# Fitting a nanobody to a pit viper pyrin domain

The surface this nanobody covers is a mostly helical patch on pyrin domain-containing protein 1 from Crotalinae, the pit vipers. It combines exposed methionine and leucine side chains with acidic residues and a short tail at the end of the chain.

Target sequence: MSVSVRDYIGKVLRDLTDDEFRRFKANLRDYQVGPGYENIPRGQLQNADALTVSDLLISYYCEDYAMEVASAVLMASNCMPQAQMLLGR

Starting nanobody: QVQLQESGGGLVQAGGSLRLSCAASGTTSSSFFMGWYRQAPGKERELVAGIFSFGGTYYADSVKSRFTISRDNAKNTVYLQMNSLKPEDTAVYYCAAYILFPGISEYWGQGTQVTVSS

This is the structural model for those sequences.
Amino acid sequence: MSVSVRDYIGKVLRDLTDDEFRRFKANLRDYQVGPGYENIPRGQLQNADALTVSDLLISYYCEDYAMEVASAVLMASNCMPQAQMLLGR
Amino acid sequence: QVQLQESGGGLVQAGGSLRLSCAASGTTSSSFFMGWYRQAPGKERELVAGIFSFGGTYYADSVKSRFTISRDNAKNTVYLQMNSLKPEDTAVYYCAAYILFPGISEYWGQGTQVTVSS
């Protein structure tokens, strides 16, 4: 694949409106992550743009789980078109 | 490659229950996400319920509290328990599986008809 998981997640997140992105970051902060993982701190998410959030997702969760977390949080944030974009990657 | 086989559809009276099953075969990877979509005549296909490999679930608002998705990893099977069925739930239900590696991303079952009579 020529497009990285980081860049693809970032592209999908840039498709969100400002209100949707704010909602996404709030829901990501509170998402119940699996055993052995920690939530991304609020301070790191607060002013992060789409590519920074993608970097954080990869750093905290690695590529496979980051895709799952991003997809689940998009669904929880009522951003179904963008969630389907990630699912069909 | 990956094949999805739905079962459990049929005709049921309003208020009744059905349990759909979707068995996945031909894969060496666990699916990243498995979900049930439905399509009624003249409508677009919609995601009804889904389950992620780490156990997270999604439900459409129209089916919350009535439908439950679950997974049996030993059998590579997901189930959709549909309770308190309404005529509005009448549709063809499709199982879909999304696999992250190696770039093949989605697979669909053939669909199973669910008909809820009043």
């Amino acid at each position: 694949m020529s497009v990285s998981v980081r860049d693809y997640i970032g592209k999908v997140l840039r498709d969100l409106t400002d209100d949707e992105f704010r909602r996404f970051k709030a829901n990501l902060r509170d998402y119940q992550v699996g055993p052995g993982y920690e939530n991304i701190p609020r301070g790191q998410l607060q002013n992060a743009d789409a590519l920074t959030v993608s970097d954080l997702l990869i750093s905290y969760y690695c590529e496979d789980y980051a895709m799952e977390v991003a997809s689940a949080v998009l669904m929880a944030s009522n951003c179904m078109p963008q969630a389907q974009m990630l699912l069909g990657r | 490659q990956v094949q999805l086989q739905e079962s459990g559809g049929g005709l049921v009276q309003a208020g009744g229950s059905l349990r759909l099953s979707c068995a996945a075969s031909g894969t060496t990877s666990s699916s990243f996400f498995m979900g049930w979509y439905r399509q009624a005549p003249g409508k677009e296909r919609e995601l009804v319920a889904g389950i992620f490999s780490f156990g997270g679930t999604y439900y459409a608002d129209s089916v919350k509290s009535r439908f439950t998705i679950s997974r049996d990893n030993a059998k590579n099977t997901v189930y959709l328990q549909m309770n308190s069925l309404k005529p509005e739930d009448t549709a063809v239900y499709y199982c879909a599986a999304y696999i992250l590696f190696p770039g093949i991303s989605e697979y669909w079952g053939q669909g199973t008809q669910v008909t809820v009579s009043s």

Residues are numbered sequentially along each chain, not by an antibody scheme. All structures and effects on binding here are a model's predictions, presumably reasonable but never measured.

At the start, the binder's CDR1 and CDR2 loops lay aromatic rings along the target's helix from Tyr65 to Met75. CDR3 reaches the target's Met67, Leu87 and Gly88, while the framework meets its Met75, Met80 and Gln84. Every design mutates the parent, meaning the best binder so far, and is compared with it.

## 1. What do F54M and Y58Q do?

Result: The design is much less likely to bind, by the model. In the parent's CDR2, Phe54 rests on the target's Tyr65 and Glu68, and Tyr58 covers its Met75 and Met80. The mutant has no reliable placement. Flexible chains may be poor substitutes for broad rings, though the two effects cannot be separated.

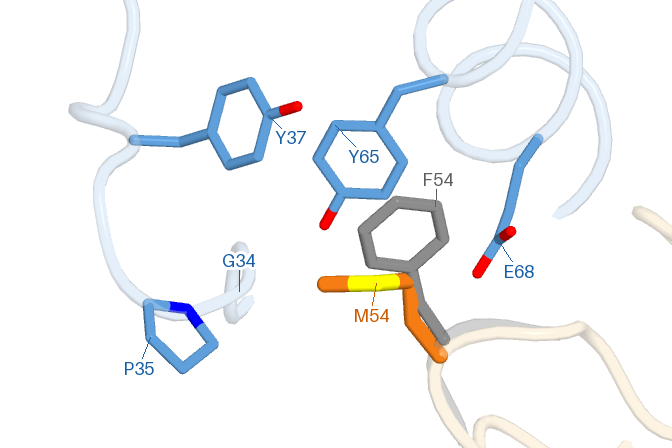
F54M near the target's Tyr65 and Glu68, with the old side chain gray, the new one orange and target residues blue. Throughout, dashed lines are the polar contacts of just the one model drawn; only those that persist from model to model count as bonds in the text.

## 2. How does E106L fare?

Result: It is a predicted loss. The binder's Glu106, in CDR3, only grazes the target's Gly88, yet with leucine the model cannot settle on a complex. So faint a contact does not explain the outcome.

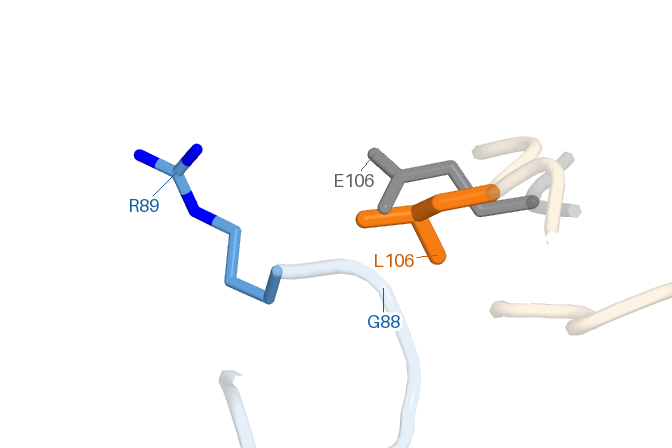
E106L beside the target's Gly88 and Arg89.

## 3. What follows from F52Y, Y98N, L100E and S105M?

Result: Together they are predicted to destabilize the complex greatly, and its arrangement becomes uncertain. The parent's Phe52 lies on the target's Glu68, Ser71, Ala72 and Met75, its Tyr98 on Leu87 and Gly88, and its Leu100 on Met67. The binder's Ser105 has no lasting contact. Making three packing residues more polar at once plausibly suits this partly greasy surface poorly.

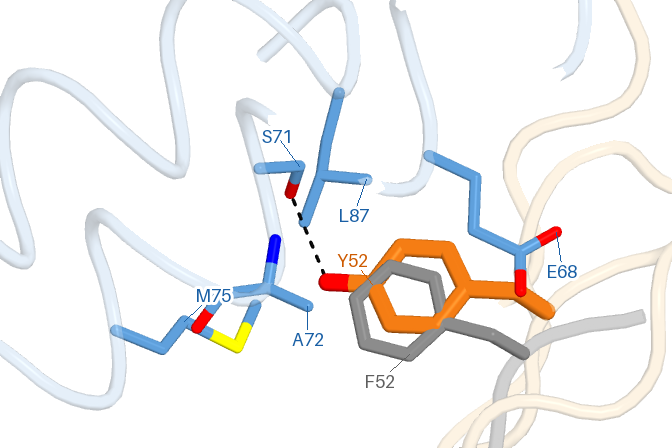
F52Y with the target's Glu68, Ser71, Ala72 and Met75.

## 4. What about F52V, F54Y, Y58S and E106V?

Result: This design is far inferior by the score, with no dependable pose. In the binder, Val52 and Ser58 are much smaller than the rings that covered the target's Met75, Tyr54 adds a hydroxyl, and Val106 removes a charge. Lost packing is a likely cause, but no single mutation can be blamed.

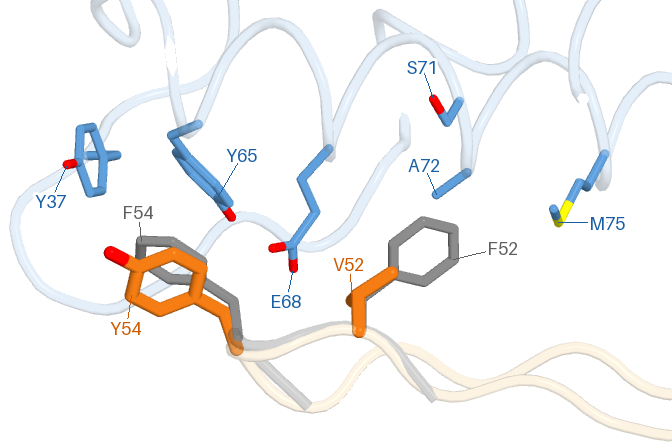
F54Y and F52V overlaid on the parent's pose, near the target's Tyr65, Glu68 and Met75.

## 5. What does S53A change?

Result: The model finds it much more likely to bind, and it becomes the parent. The binder's Ser53, in CDR2, hydrogen-bonds to the target's Glu68 through both backbone and side chain. Alanine keeps only the backbone bond. The hydroxyl may not repay the cost of shedding its water, or alanine may favor the loop's bound shape. An extra hydrogen bond is not automatically an advantage.

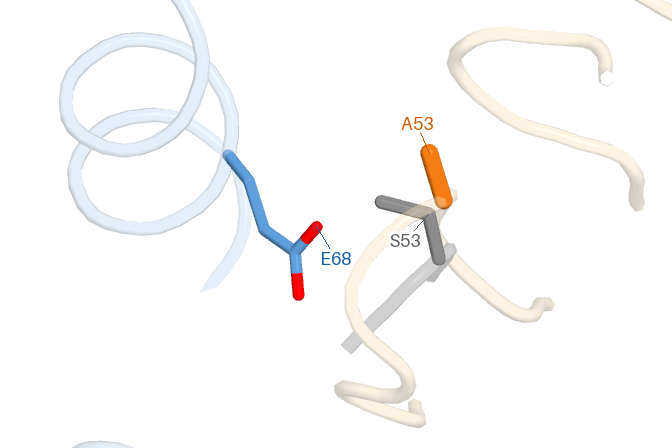
S53A next to the target's Glu68.

## 6. What happens with F52L and Y58H?

Result: The pair brings a large predicted loss and leaves the binder's position unresolved. Both parent rings touch the target's Met75. Leucine stays hydrophobic but lacks a flat face, and histidine is smaller and more polar than tyrosine, so either could weaken the packing.

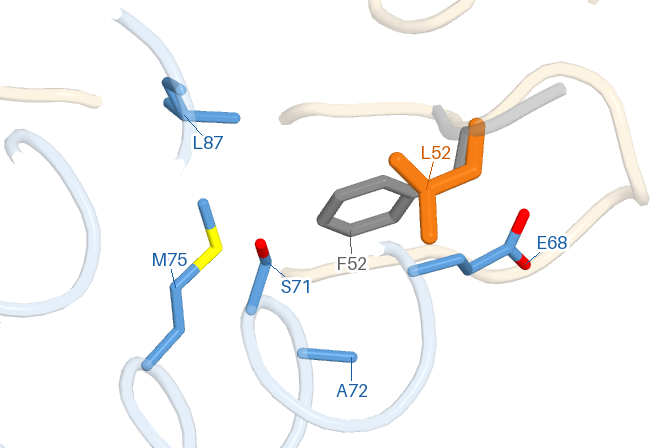
F52L laid onto the parent's pose, with the target's Ser71, Ala72 and Met75.

## 7. How does F54H compare?

Result: By the score, it is far inferior. The binder's His54 keeps the contacts with the target's Tyr65 and Glu68 and adds a side-chain hydrogen bond to Glu68. However, it loses the packing against the target's Asp64 that Phe54 makes in this parent. The larger nonpolar ring seems to be worth more than the new bond.

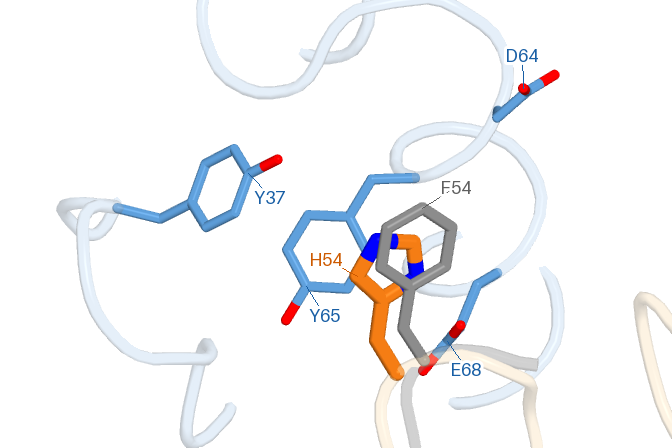
F54H among the target's Asp64, Tyr65 and Glu68.

## 8. What does E106L do alongside Ala53?

Result: It is predicted to destabilize the complex markedly. Neither glutamate nor leucine holds a steady target contact here, but the binder's framework Tyr37 loses its hydrogen bond to the target's Gln84. The effect may be indirect, perhaps through the way CDR3 sits against the framework.

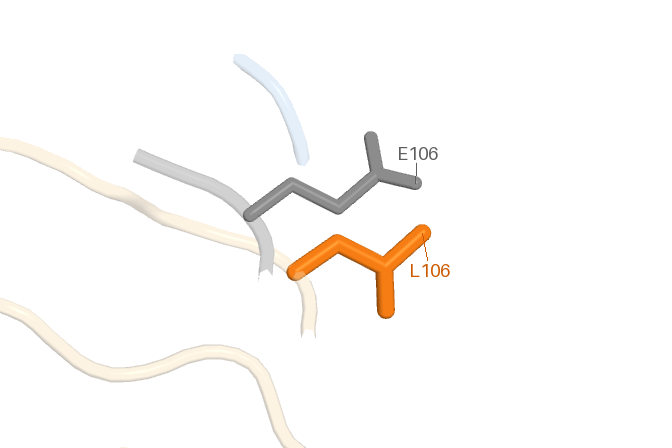
E106L, with no target residue close enough to be drawn.

## 9. What is the effect of F33L?

Result: Binding becomes much less likely in the model, which finds no convincing pose. The binder's Phe33, in CDR1, spans the target's Met75 and Leu87. Leucine is also greasy, so the ring's reach and shape are probably what matter.

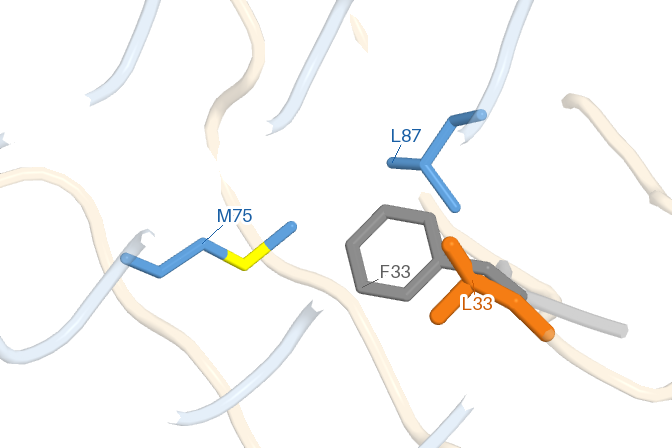
F33L with the target's Met75 and Leu87.

## 10. Where does L100F lead?

Result: It gives a predicted gain and is carried forward. The binder's Leu100 packs against the target's Met67, whereas Phe100 only brushes it. The contacts do not account for the improvement.

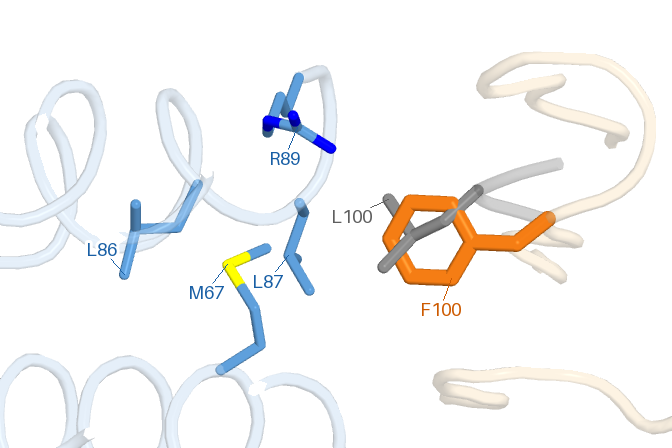
L100F near the target's Met67, Leu87 and Arg89.

## 11. What comes of F52Y with F100G?

Result: The model predicts a large loss. The binder's Tyr52 keeps the old ring's contacts and adds a hydrogen bond to the target's Ser71, while Gly100 loses touch with the target. The binder's Phe101 now meets the target's Val5, Glu63 and Asp64, and Ala53 loses its backbone bond to the target's Glu68. The hydroxyl may displace CDR2, or glycine may let CDR3 rearrange.

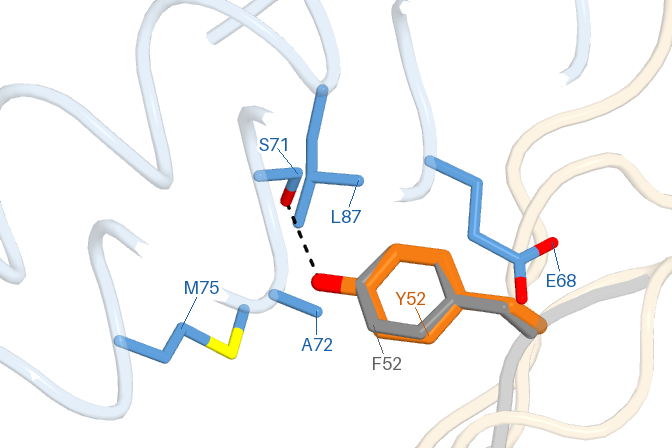
F52Y beside the target's Glu68, Ser71 and Met75.

## 12. How do T57I and I104V fare?

Result: The design is superior by the score and becomes the parent. The binder's position 57, in CDR2, has no steady contact before or after. In CDR3, Ile104 touches the target's Leu87, Gly88 and Arg89, while the shorter Val104 keeps only Gly88. Contacts offer no clear reason for the gain, and neither mutation is tested alone.

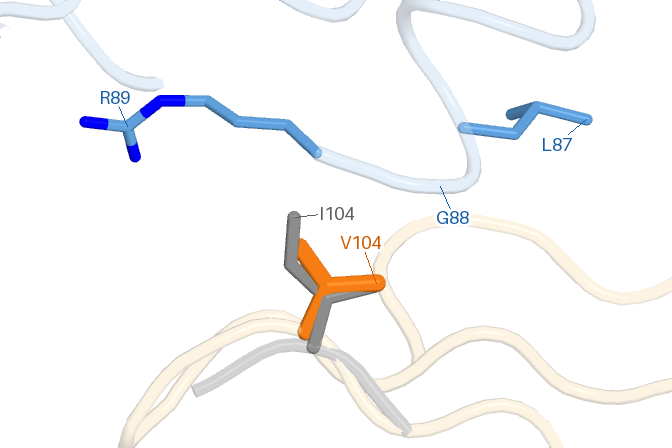
I104V by the target's Leu87, Gly88 and Arg89.

## 13. What do F54H and F100L do together?

Result: They make binding less likely, by the model. The binder's His54 again exchanges packing on the target's Asp64 for a hydrogen bond to Glu68. Its Leu100 skims the target's Asp64 and Met67, where Phe100 skimmed Met67 and Arg89. The loss agrees with design 7, though both mutations may contribute.

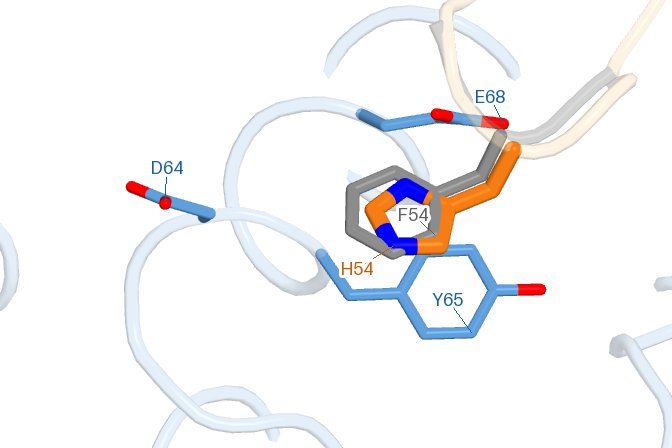
F54H with the target's Asp64, Tyr65 and Glu68.

## 14. What about Y98S, F100L, F101L and P102G?

Result: This set is predicted to stabilize the complex, and all four are kept. The binder's Ser98 still touches the target's Leu87 and gains a hydrogen bond to its backbone. Leu100 now packs properly against the target's Asp64 and Met67, while the binder's positions 101 and 102 remain without steady contacts.

The binder's Val104 also gains the target's Leu87, and its Glu106 gains Gly88. Smaller side chains and a more flexible backbone may let CDR3 settle closer, but the credit belongs to the group.

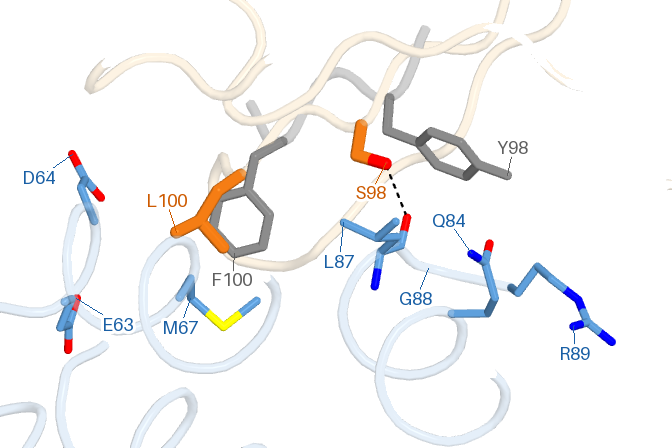
Y98S and F100L near the target's Asp64, Met67 and Leu87.

## 15. What follows from F52N, F54Y, G55D and S98G?

Result: The design is far inferior by the score and cannot be placed reliably. In the binder, Asn52 removes a central ring, Tyr54 adds a hydroxyl, and Gly98 drops the side chain that bonded to the target's Leu87. The parent's Gly55 bonds through its backbone to the target's Glu68, so aspartate there could bring like charges together.

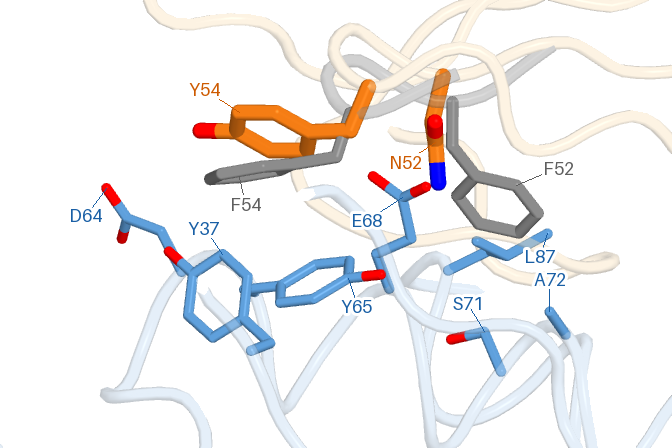
F54Y and F52N superposed on the parent's pose, near the target's Tyr65, Glu68 and Ser71.

## 16. What does G102R change?

Result: Predicted binding is about the same, and the parent stays. The binder's Gly102 has no steady contact, and arginine only just reaches the target's Met1 and Ser2. This CDR3 position appears peripheral enough to accept a long, charged side chain without benefiting from it.

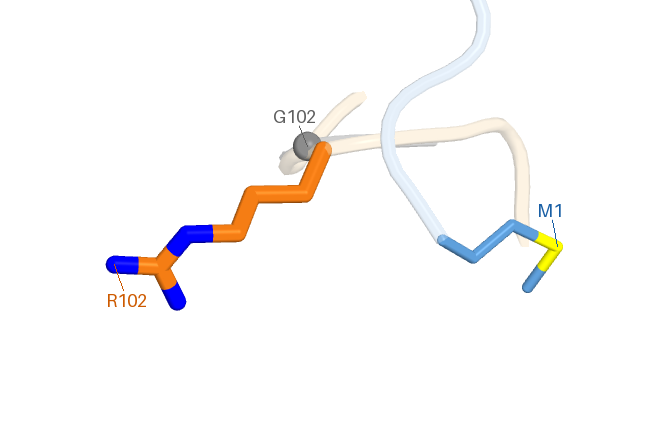
G102R near the target's Met1.

## 17. How do F52E, F54L, Y58T and E106R compare?

Result: They bring a heavy predicted loss, with no trustworthy pose. All three CDR2 rings disappear, and the binder's Glu52 would sit near the target's acidic Glu68. The parent's Glu106 packs against the target's Gly88 and Arg89, so arginine there could add a second repulsion.

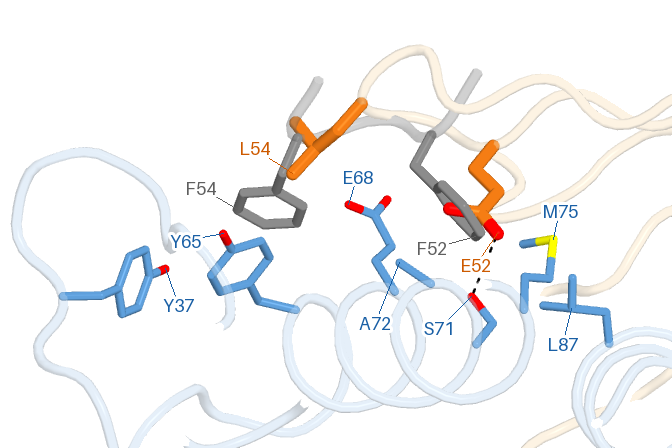
F54L and F52E with the target's Tyr65, Glu68 and Met75.

## 18. What happens with F52Y and L100H?

Result: The model rates binding much less likely. The pose shifts, and the binder's Tyr52 leaves the target's Glu68, Ser71, Ala72 and Met75 for Leu87. His100 loses the target's Met67 and scarcely reaches Asp64. The binder's Phe33 and Glu106 also lose the target's Met75 and Gly88, respectively. Added polarity at either mutated site could be responsible.

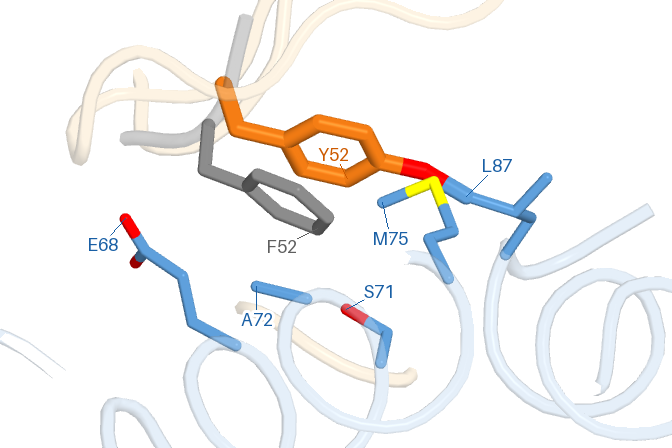
F52Y among the target's Glu68, Met75 and Leu87.

## 19. What is the effect of F32L, Y58W, S98L and G102Y?

Result: The combination is predicted to destabilize the complex severely, leaving its geometry in doubt. The binder's Leu32 replaces a ring that touched the target's Met67, Glu68 and Leu87, and its Leu98 cannot make serine's hydrogen bond. Trp58 adds bulk over the target's methionines, and Tyr102 enlarges a peripheral site. Their separate effects are unknown.

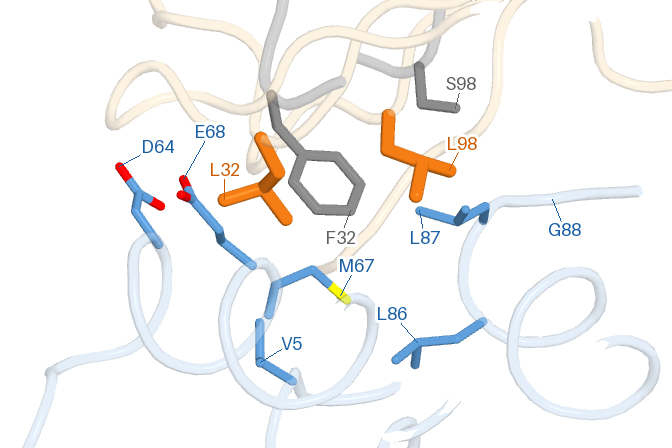
F32L and S98L near the target's Met67, Glu68 and Leu87.

## What does this target want from a binder?

The best design overall is design 14, which carries S53A, T57I, Y98S, F101L, P102G and I104V, with position 100 back at leucine. The model places it confidently and finds it far more likely to bind than the starting nanobody.

Final sequence: QVQLQESGGGLVQAGGSLRLSCAASGTTSSSFFMGWYRQAPGKERELVAGIFAFGGIYYADSVKSRFTISRDNAKNTVYLQMNSLKPEDTAVYYCAASILLGGVSEYWGQGTQVTVSS

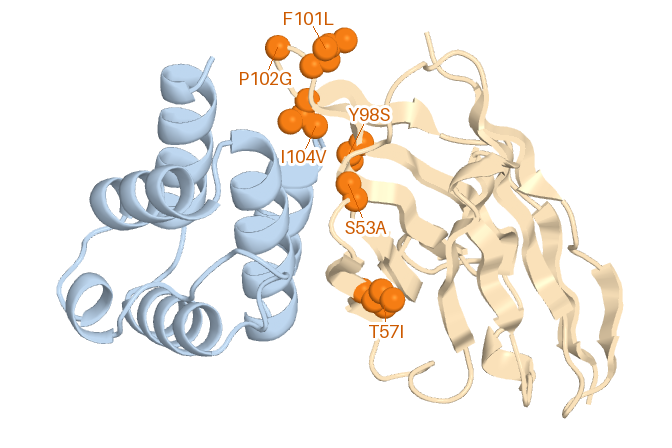
The final complex, with the target pale blue, the binder pale orange and side chains that differ from the start as orange spheres.

The predictions favor an aromatic core of the binder's Phe32, Phe33, Phe52, Phe54 and Tyr58, covering the target from Asp64 to Met80 and reaching Leu87. The evidence is most direct for Phe33 and Phe54, since the other rings change only in combinations. The framework's Leu47 on the target's Met75 and Met80, and its Tyr37 bonded to the target's Gln84, complete the patch but are never varied.

The target's Glu68 is best met by backbone hydrogen bonds from binder positions 53 to 56, with alanine at 53. In CDR3, the favored arrangement has a small polar Ser98 and a compact Val104 at the target's Leu87, a hydrophobic residue at 100 by its Met67, and Glu106 beside its tail. Binder position 102 accepts either glycine or arginine.

The predictions argue against shrinking the core rings, making them more polar, or replacing Glu106 with leucine. They also give no support for trading a well-packed nonpolar side chain for one more hydrogen bond to Glu68.